The binder, an antibody Fv, covered a helical surface and the adjoining C-terminal tail of a bacterial HTH luxR-type domain-containing protein. All structures and binding outcomes were computational predictions, not measurements.

Target sequence: MKRKRSKRKVVREDRPKLLSRRESQVVELMGKGLSRAEISDRLGVSRKCVSVFIERARAKFHLKTALQLRHLAFRLEENRKMFLQ

Starting design: VH: EVQLQESGPSLVKPSQTLSLTCSVTGDSVAKTLSSWIRKFPGNKLEYMGYINPKGSTNYHPSLKSRISITRDTSKNQHYLQLSSVTTEDTATYYCANRGGLYWGEGTLVTVSA VL: DIVLTQSPATLSVTPGDSVSLSCRASQSIVLFLHWYQQKSHESPRLLIKYASESLSGIPSRFSGSGSGTDFTLSINSVETEDFGMYFCQQVDSLPLTFGGGTKLEIK

Modelled complex:
Amino acid sequence: MKRKRSKRKVVREDRPKLLSRRESQVVELMGKGLSRAEISDRLGVSRKCVSVFIERARAKFHLKTALQLRHLAFRLEENRKMFLQ
Amino acid sequence: EVQLQESGPSLVKPSQTLSLTCSVTGDSVAKTLSSWIRKFPGNKLEYMGYINPKGSTNYHPSLKSRISITRDTSKNQHYLQLSSVTTEDTATYYCANRGGLYWGEGTLVTVSA
Amino acid sequence: DIVLTQSPATLSVTPGDSVSLSCRASQSIVLFLHWYQQKSHESPRLLIKYASESLSGIPSRFSGSGSGTDFTLSINSVETEDFGMYFCQQVDSLPLTFGGGTKLEIK
């Protein structure tokens, strides 16, 4: 049985991953200015879970920091207010 | 249920002003972004501009000298005026609200001598 | 102006096929892209907002993906009512612009 091919995988950027329902809820609340604690209370999940969802969402958008994710979340909320109102 | 309906002339002569009305039921023009989009022959869509709940407007740069979008919140209507039309303005005109969540049926306007 | 290039221009399929429609932006629009369907003699219908968010009432066979400059609308198991035009729209910067459309037609 041979897995003989060790493959240096180029990261595939052509098909970004979808956010899960929880990840989307967290990003939406980040865009409304809620802290991790406030998100935890609103969703009924631990702060540790909120941090996991933030990390997963950050990774799916290929962002380096949670602050960058919060900035994106603010842009999304502002766009919704401007165009989908 | 939200409904939008365009009304106005289907034929306009060159150099005249095209005036269209969007009548809105089931939603508030005062509280929503109201916009106009046109579809040219050949399926090319152009976002013409909007009027927002604050009454501020934004227009496509190519149209800004000829376009006016206004509203009457007491009648729950918004309006498109496009002056100095040419045959190149022949298109199906749509009104839309809430950033394209709701669209009117569209009205074909032909600009011809 | 941000140009959106949709491909293919026409996609001929048999009901039951799964298909992907492409929209490519001339500069990054992050995730600020909407997808519309327009059937013959109908108004445009918003299917997907912000690249991947489905609207309420849209069949689950429709999904959106992508970010930056490359975006995809996927239809799993095309149904006969899905024929028509599909347009992408960028909502990142003014003026808002549409792609040229993809016609989905029966083979």

Binder residues are marked HC (heavy chain) or LC (light chain) and numbered sequentially along each chain; unmarked residues belong to the target. Initially, the LC loops covered Phe61, Leu72, Leu76 and Asn79 and formed salt bridges with Arg75 and Arg80, while the HC met the tail from Met82 to Gln85. This design was the first template, the best so far against which a variant was compared.

## Variant 1

HC G99F with LC F32I: probably a far worse binder. HC Gly99 in CDR-H3 had made a backbone hydrogen bond with Phe83, and LC Phe32 in CDR-L1 had rested against Arg75, Leu76 and Asn79. The variant could not be placed reliably, so neither change could be singled out.

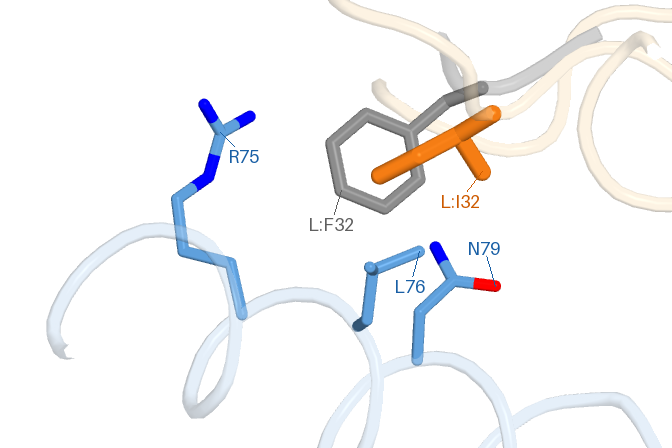
LC F32I overlaid on the earlier pose near Arg75, Leu76 and Asn79, with the old side chain gray, the new one orange and target residues blue. Throughout, dashed lines are the polar contacts of just the one model drawn; the description keeps to bonds found in a majority of the models.

## Variant 2

Binding-wise, the variant with HC A30S, LC A51L and LC V91T was predicted to be improved. In CDR-L3, LC Thr91 kept the backbone hydrogen bond to Asn79, added another, presumably through its hydroxyl, and contacted Phe83. LC Leu51 grazed Leu18, while HC position 30 stayed off the interface. The pose shifted, moving the CDR-H3 backbone bond from HC Gly99–Phe83 to HC Arg98–Leu84 and bringing HC Leu101 and LC His34 against Leu84. All three changes entered the template, their separate contributions unresolved.

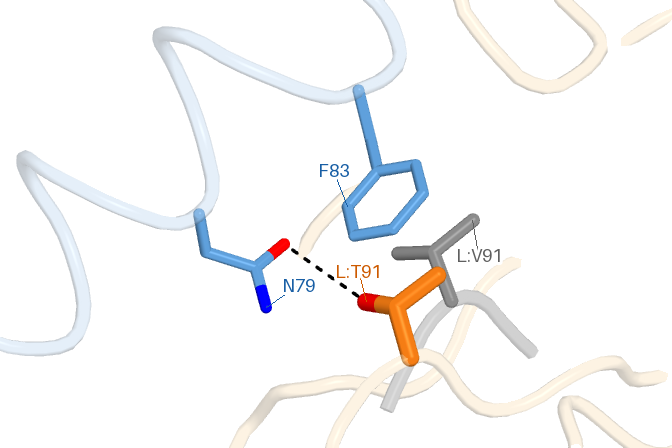
LC V91T beside Asn79 and Phe83.

## Variant 3

With HC G100L, the modelled complex seemed about as tightly bound. HC Gly100 had only brushed Leu84, whereas the leucine made a backbone hydrogen bond with Phe83. In the shifted pose, HC Arg98, HC Leu101 and LC Lys49 lost contacts with Leu84, so gains and losses apparently cancelled. The template was kept.

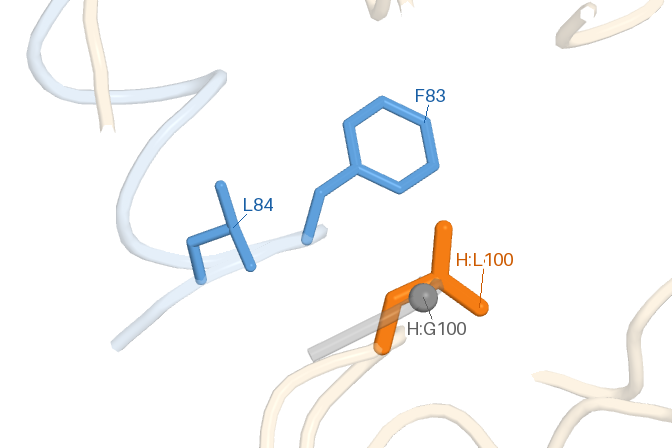
HC G100L near Phe83 and Leu84.

## Variant 4

Benchmarked against the template, the variant with LC F32L, Y50G and L96F ranked about equally for predicted binding. LC Leu32 kept the phenylalanine's contacts except Leu72, and LC position 96 switched from Phe83 to Met82. Glycine removed the packing of LC Tyr50, in CDR-L2, against Leu76, Asn79 and Arg80, along with its hydrogen bonds to Asn79. A different pose may have compensated. The changes were not retained.

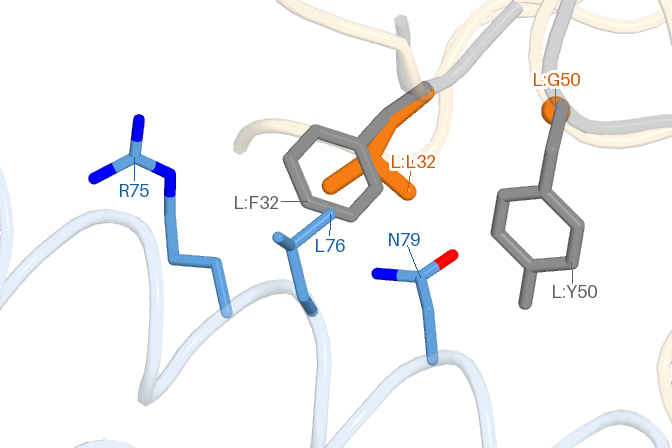
LC F32L and Y50G near Arg75, Leu76 and Asn79, with the old binder overlaid on the new pose.

## Variant 5

With LC F32Y, D92T and L96W applied, predicted binding was greatly reduced. Threonine lacked the charge with which LC Asp92 had paired with Arg75, and larger rings may have crowded the helix at LC position 32 and Phe83 at LC position 96. No dependable pose emerged to distinguish these explanations.

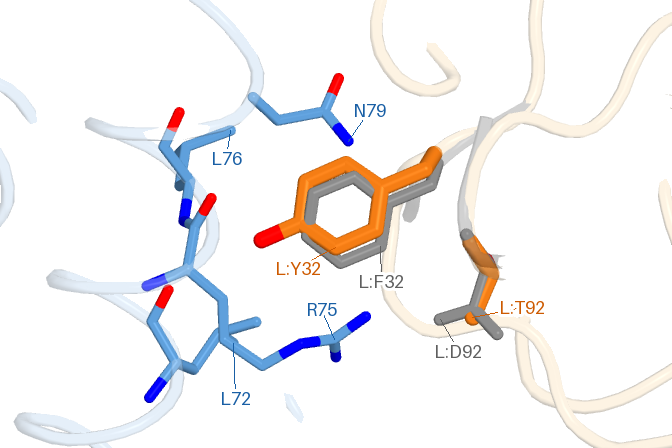
LC F32Y and D92T overlaid on the earlier pose near Leu72, Arg75, Leu76 and Asn79.

## Variant 6

LC L31W, F32D and H34Y: probably a much weaker binder. The original residues had covered largely hydrophobic surface, including Phe61 and Leu76 (LC Leu31), Leu72 and Leu76 (LC Phe32), and Leu84 (LC His34). Added bulk and a carboxylate beside leucines plausibly suited it poorly, but the placement was too uncertain to tell.

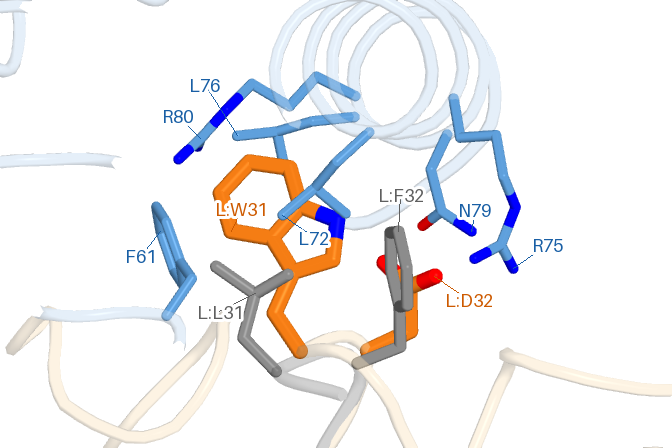
LC L31W and F32D overlaid on the earlier pose near Phe61, Leu72, Arg75, Leu76, Asn79 and Arg80.

## Variant 7

In predicted binding, the variant with HC G100L and LC V30Y was essentially unchanged. HC Leu100 again gained a backbone bond with Phe83 as other CDR-H3 contacts with Leu84 were lost. In CDR-L1, LC Tyr30 met Leu72 just as valine had, so the larger ring showed no evident advantage here. Neither change was kept.

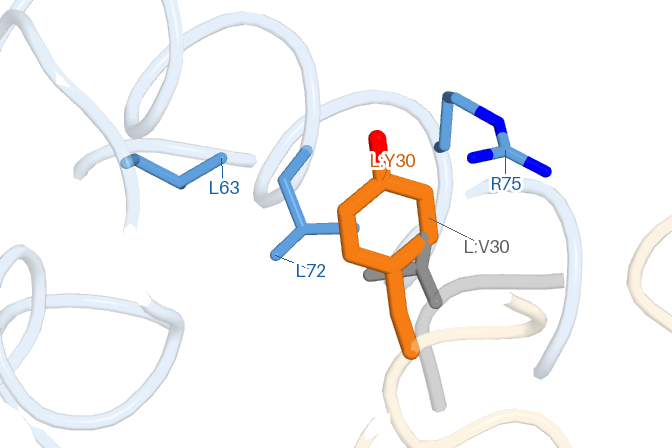
LC V30Y near Leu63, Leu72 and Arg75.

## Variant 8

With LC E53Y and D92Q, the modelled complex seemed far more loosely bound. Both salt bridges disappeared: LC Glu53 with Arg80, and LC Asp92 with Arg75. The neutral replacements made only glancing contacts, and HC contacts with Met82 and Leu84 were also lost. The arginines appeared to favor acidic partners, although the bridges were not tested separately.

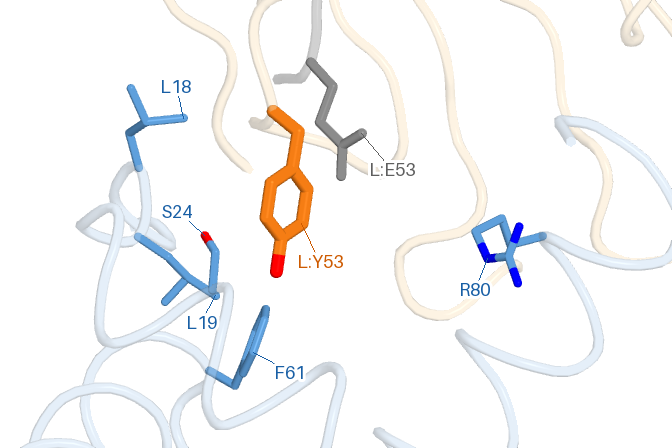
LC E53Y with Leu18, Leu19, Ser24, Phe61 and Arg80.

## Variant 9

Against the template, the variant with HC R98D, HC G99R and LC L55I ranked far lower for predicted binding. In a different pose, HC Asp98 lost the backbone bond with Leu84 and merely skimmed Val11 and Glu13. HC Arg99 lay against Phe83, and LC position 55 lost a faint contact with Arg15. Altered charge and flexibility in CDR-H3 may have disturbed its hold on the tail.

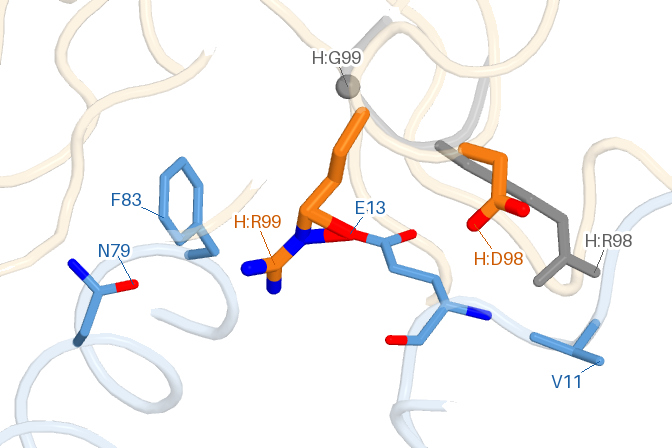
HC R98D and G99R with Val11, Glu13, Asn79 and Phe83, the old binder overlaid on the new pose.

## Variant 10

With LC Y50N applied, binding was predicted to fall sharply. The tyrosine had spanned Leu76, Asn79 and Arg80 and hydrogen-bonded to Asn79. Asparagine, though polar, scarcely reached Asn79 and Arg80, and LC Phe32 also lost Leu72. This pose apparently depended on the long aromatic side chain, which variant 4 had done without only alongside other changes and in another pose.

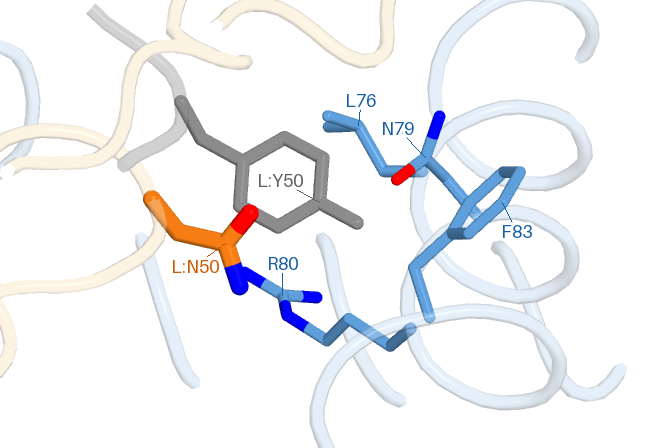
LC Y50N near Leu76, Asn79, Arg80 and Phe83.

## Variant 11

LC S54L: probably neutral for binding. Leucine could not reproduce the hydrogen bond from LC Ser54 to Arg15, and neighboring contacts with Arg15 and Pro16 also lapsed. This edge of the interface seemed to contribute little, and the template stood.

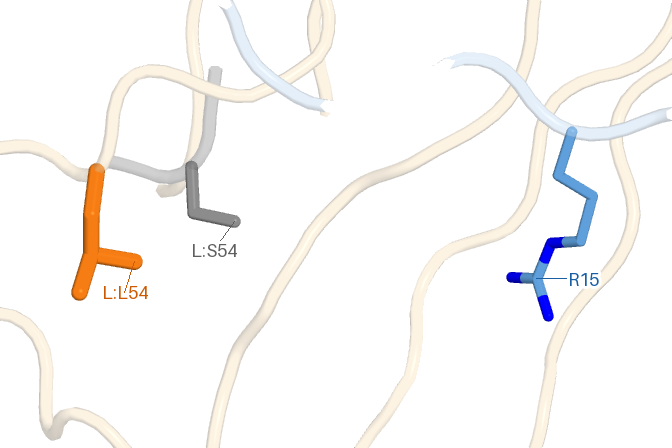
LC S54L near Arg15.

## Variant 12

Binding-wise, the LC L55V variant was predicted to be unchanged. This CDR-L2 leucine had lightly touched Arg15, and the shorter valine made no lasting contact. LC Lys49 no longer lay near the like-charged Arg80, but without evident benefit. The change was not adopted.

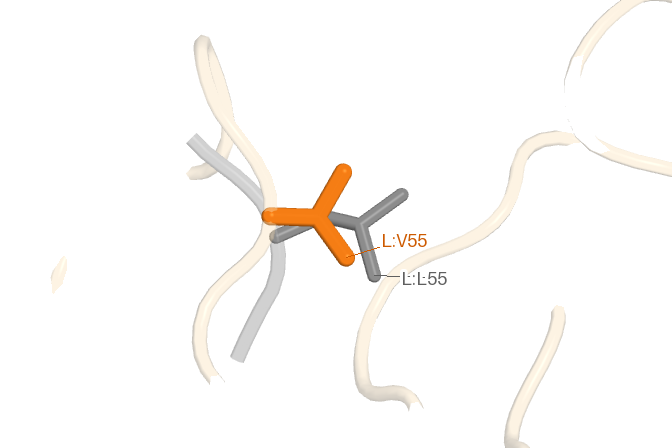
LC L55V, with no target residue close enough to be drawn.

## Variant 13

With LC V30Y and L55V, the modelled complex seemed more tightly bound. LC Tyr30 now reached Phe61 as well as Leu72, while LC Val55 stayed clear of the target. LC Leu51 settled against Leu18 and LC Asp92 gained a backbone bond to Arg75, whereas LC Ser54 released Arg15. Since LC L55V alone was neutral, the tyrosine's wider hydrophobic coverage probably helped, though variant 7 suggested that this depended on context. Both changes joined the template.

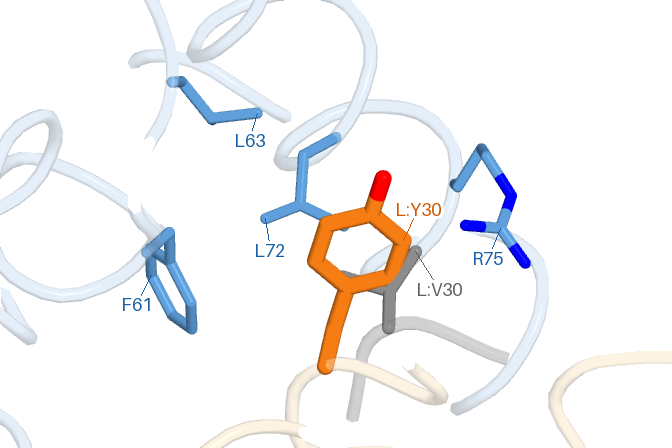
LC V30Y near Phe61, Leu63, Leu72 and Arg75.

## Variant 14

Compared with the new template, the LC Y50S variant ranked far lower for predicted binding. Serine retained none of the tyrosine's packing or its hydrogen bonds to Asn79 and the Arg80 backbone. The pose shifted and the HC contacts with the tail rearranged. A hydroxyl without the ring's reach and surface was apparently insufficient.

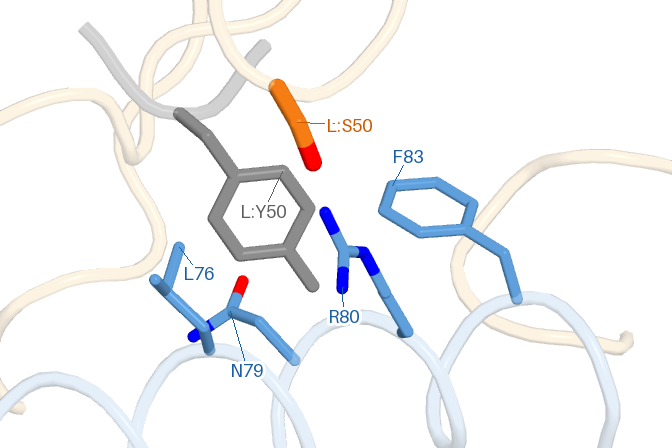
LC Y50S near Leu76, Asn79, Arg80 and Phe83.

## Variant 15

With LC S52D applied, predicted binding was enhanced. Like the serine, this CDR-L2 aspartate lay against Lys17, but it added a hydrogen bond to the Leu18 backbone, and framework LC Ser67 gained contact with Leu18. The carboxylate probably suited both the backbone amide and the nearby positive charge, although no salt bridge was seen. The change was carried forward.

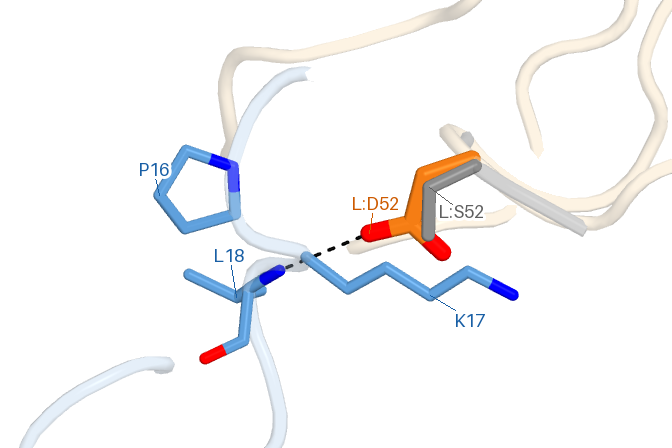
LC S52D beside Pro16, Lys17 and Leu18.

## Variant 16

LC F32Y with L96F: probably a far poorer binder. Both residues kept their partners, and LC Tyr32 even added a hydrogen bond to the Leu76 backbone. However, LC Tyr50 lost its bonds to the Asn79 and Arg80 backbones, and LC Thr91 lost a bond to Asn79. Extra bulk at either position may have displaced this network.

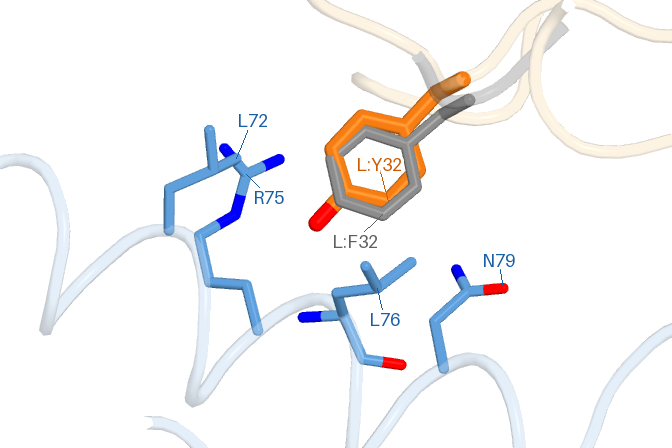
LC F32Y near Leu72, Arg75, Leu76 and Asn79.

## What the predictions favored

Variant 15 was the best design, carrying HC A30S and LC V30Y, A51L, S52D, L55V and V91T. Its interface was confidently modelled, and its predicted binding far exceeded that of the starting design.

Final design: VH: EVQLQESGPSLVKPSQTLSLTCSVTGDSVSKTLSSWIRKFPGNKLEYMGYINPKGSTNYHPSLKSRISITRDTSKNQHYLQLSSVTTEDTATYYCANRGGLYWGEGTLVTVSA VL: DIVLTQSPATLSVTPGDSVSLSCRASQSIYLFLHWYQQKSHESPRLLIKYLDESVSGIPSRFSGSGSGTDFTLSINSVETEDFGMYFCQQTDSLPLTFGGGTKLEIK

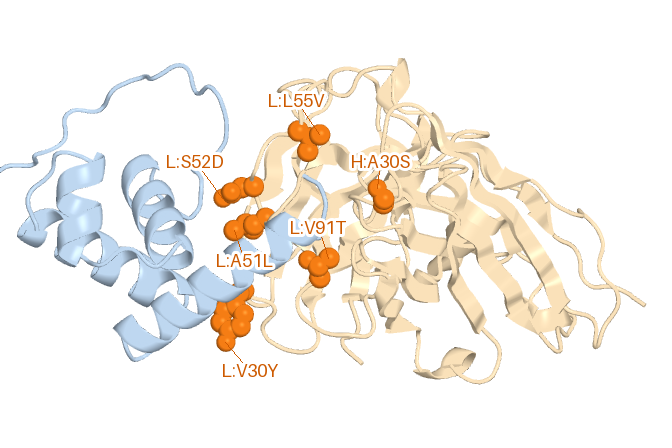
The final complex, with the target pale blue, the binder pale orange and side chains differing from the start as orange spheres.

The predictions favored hydrophobic coverage of Phe61, Leu72 and Leu76 by LC Tyr30, Leu31 and Phe32, and hydrogen bonds to Asn79 from aromatic LC Tyr50 and small, polar LC Thr91. Acidic side chains suited the basic rim, with LC Asp92 at Arg75, LC Glu53 at Arg80 and LC Asp52 beside Lys17 and Leu18. The tail was held by CDR-H3 backbone bonding and by nonpolar contacts from HC Leu33, HC Leu101 and LC Leu96, while contacts with Arg15 appeared dispensable.

The models argued against small polar replacements for LC Tyr50 and against neutralizing both salt bridges. Less certainly, because the changes came in groups, they disfavored replacing HC Gly99 with a large residue or enlarging LC positions 32 and 96 together.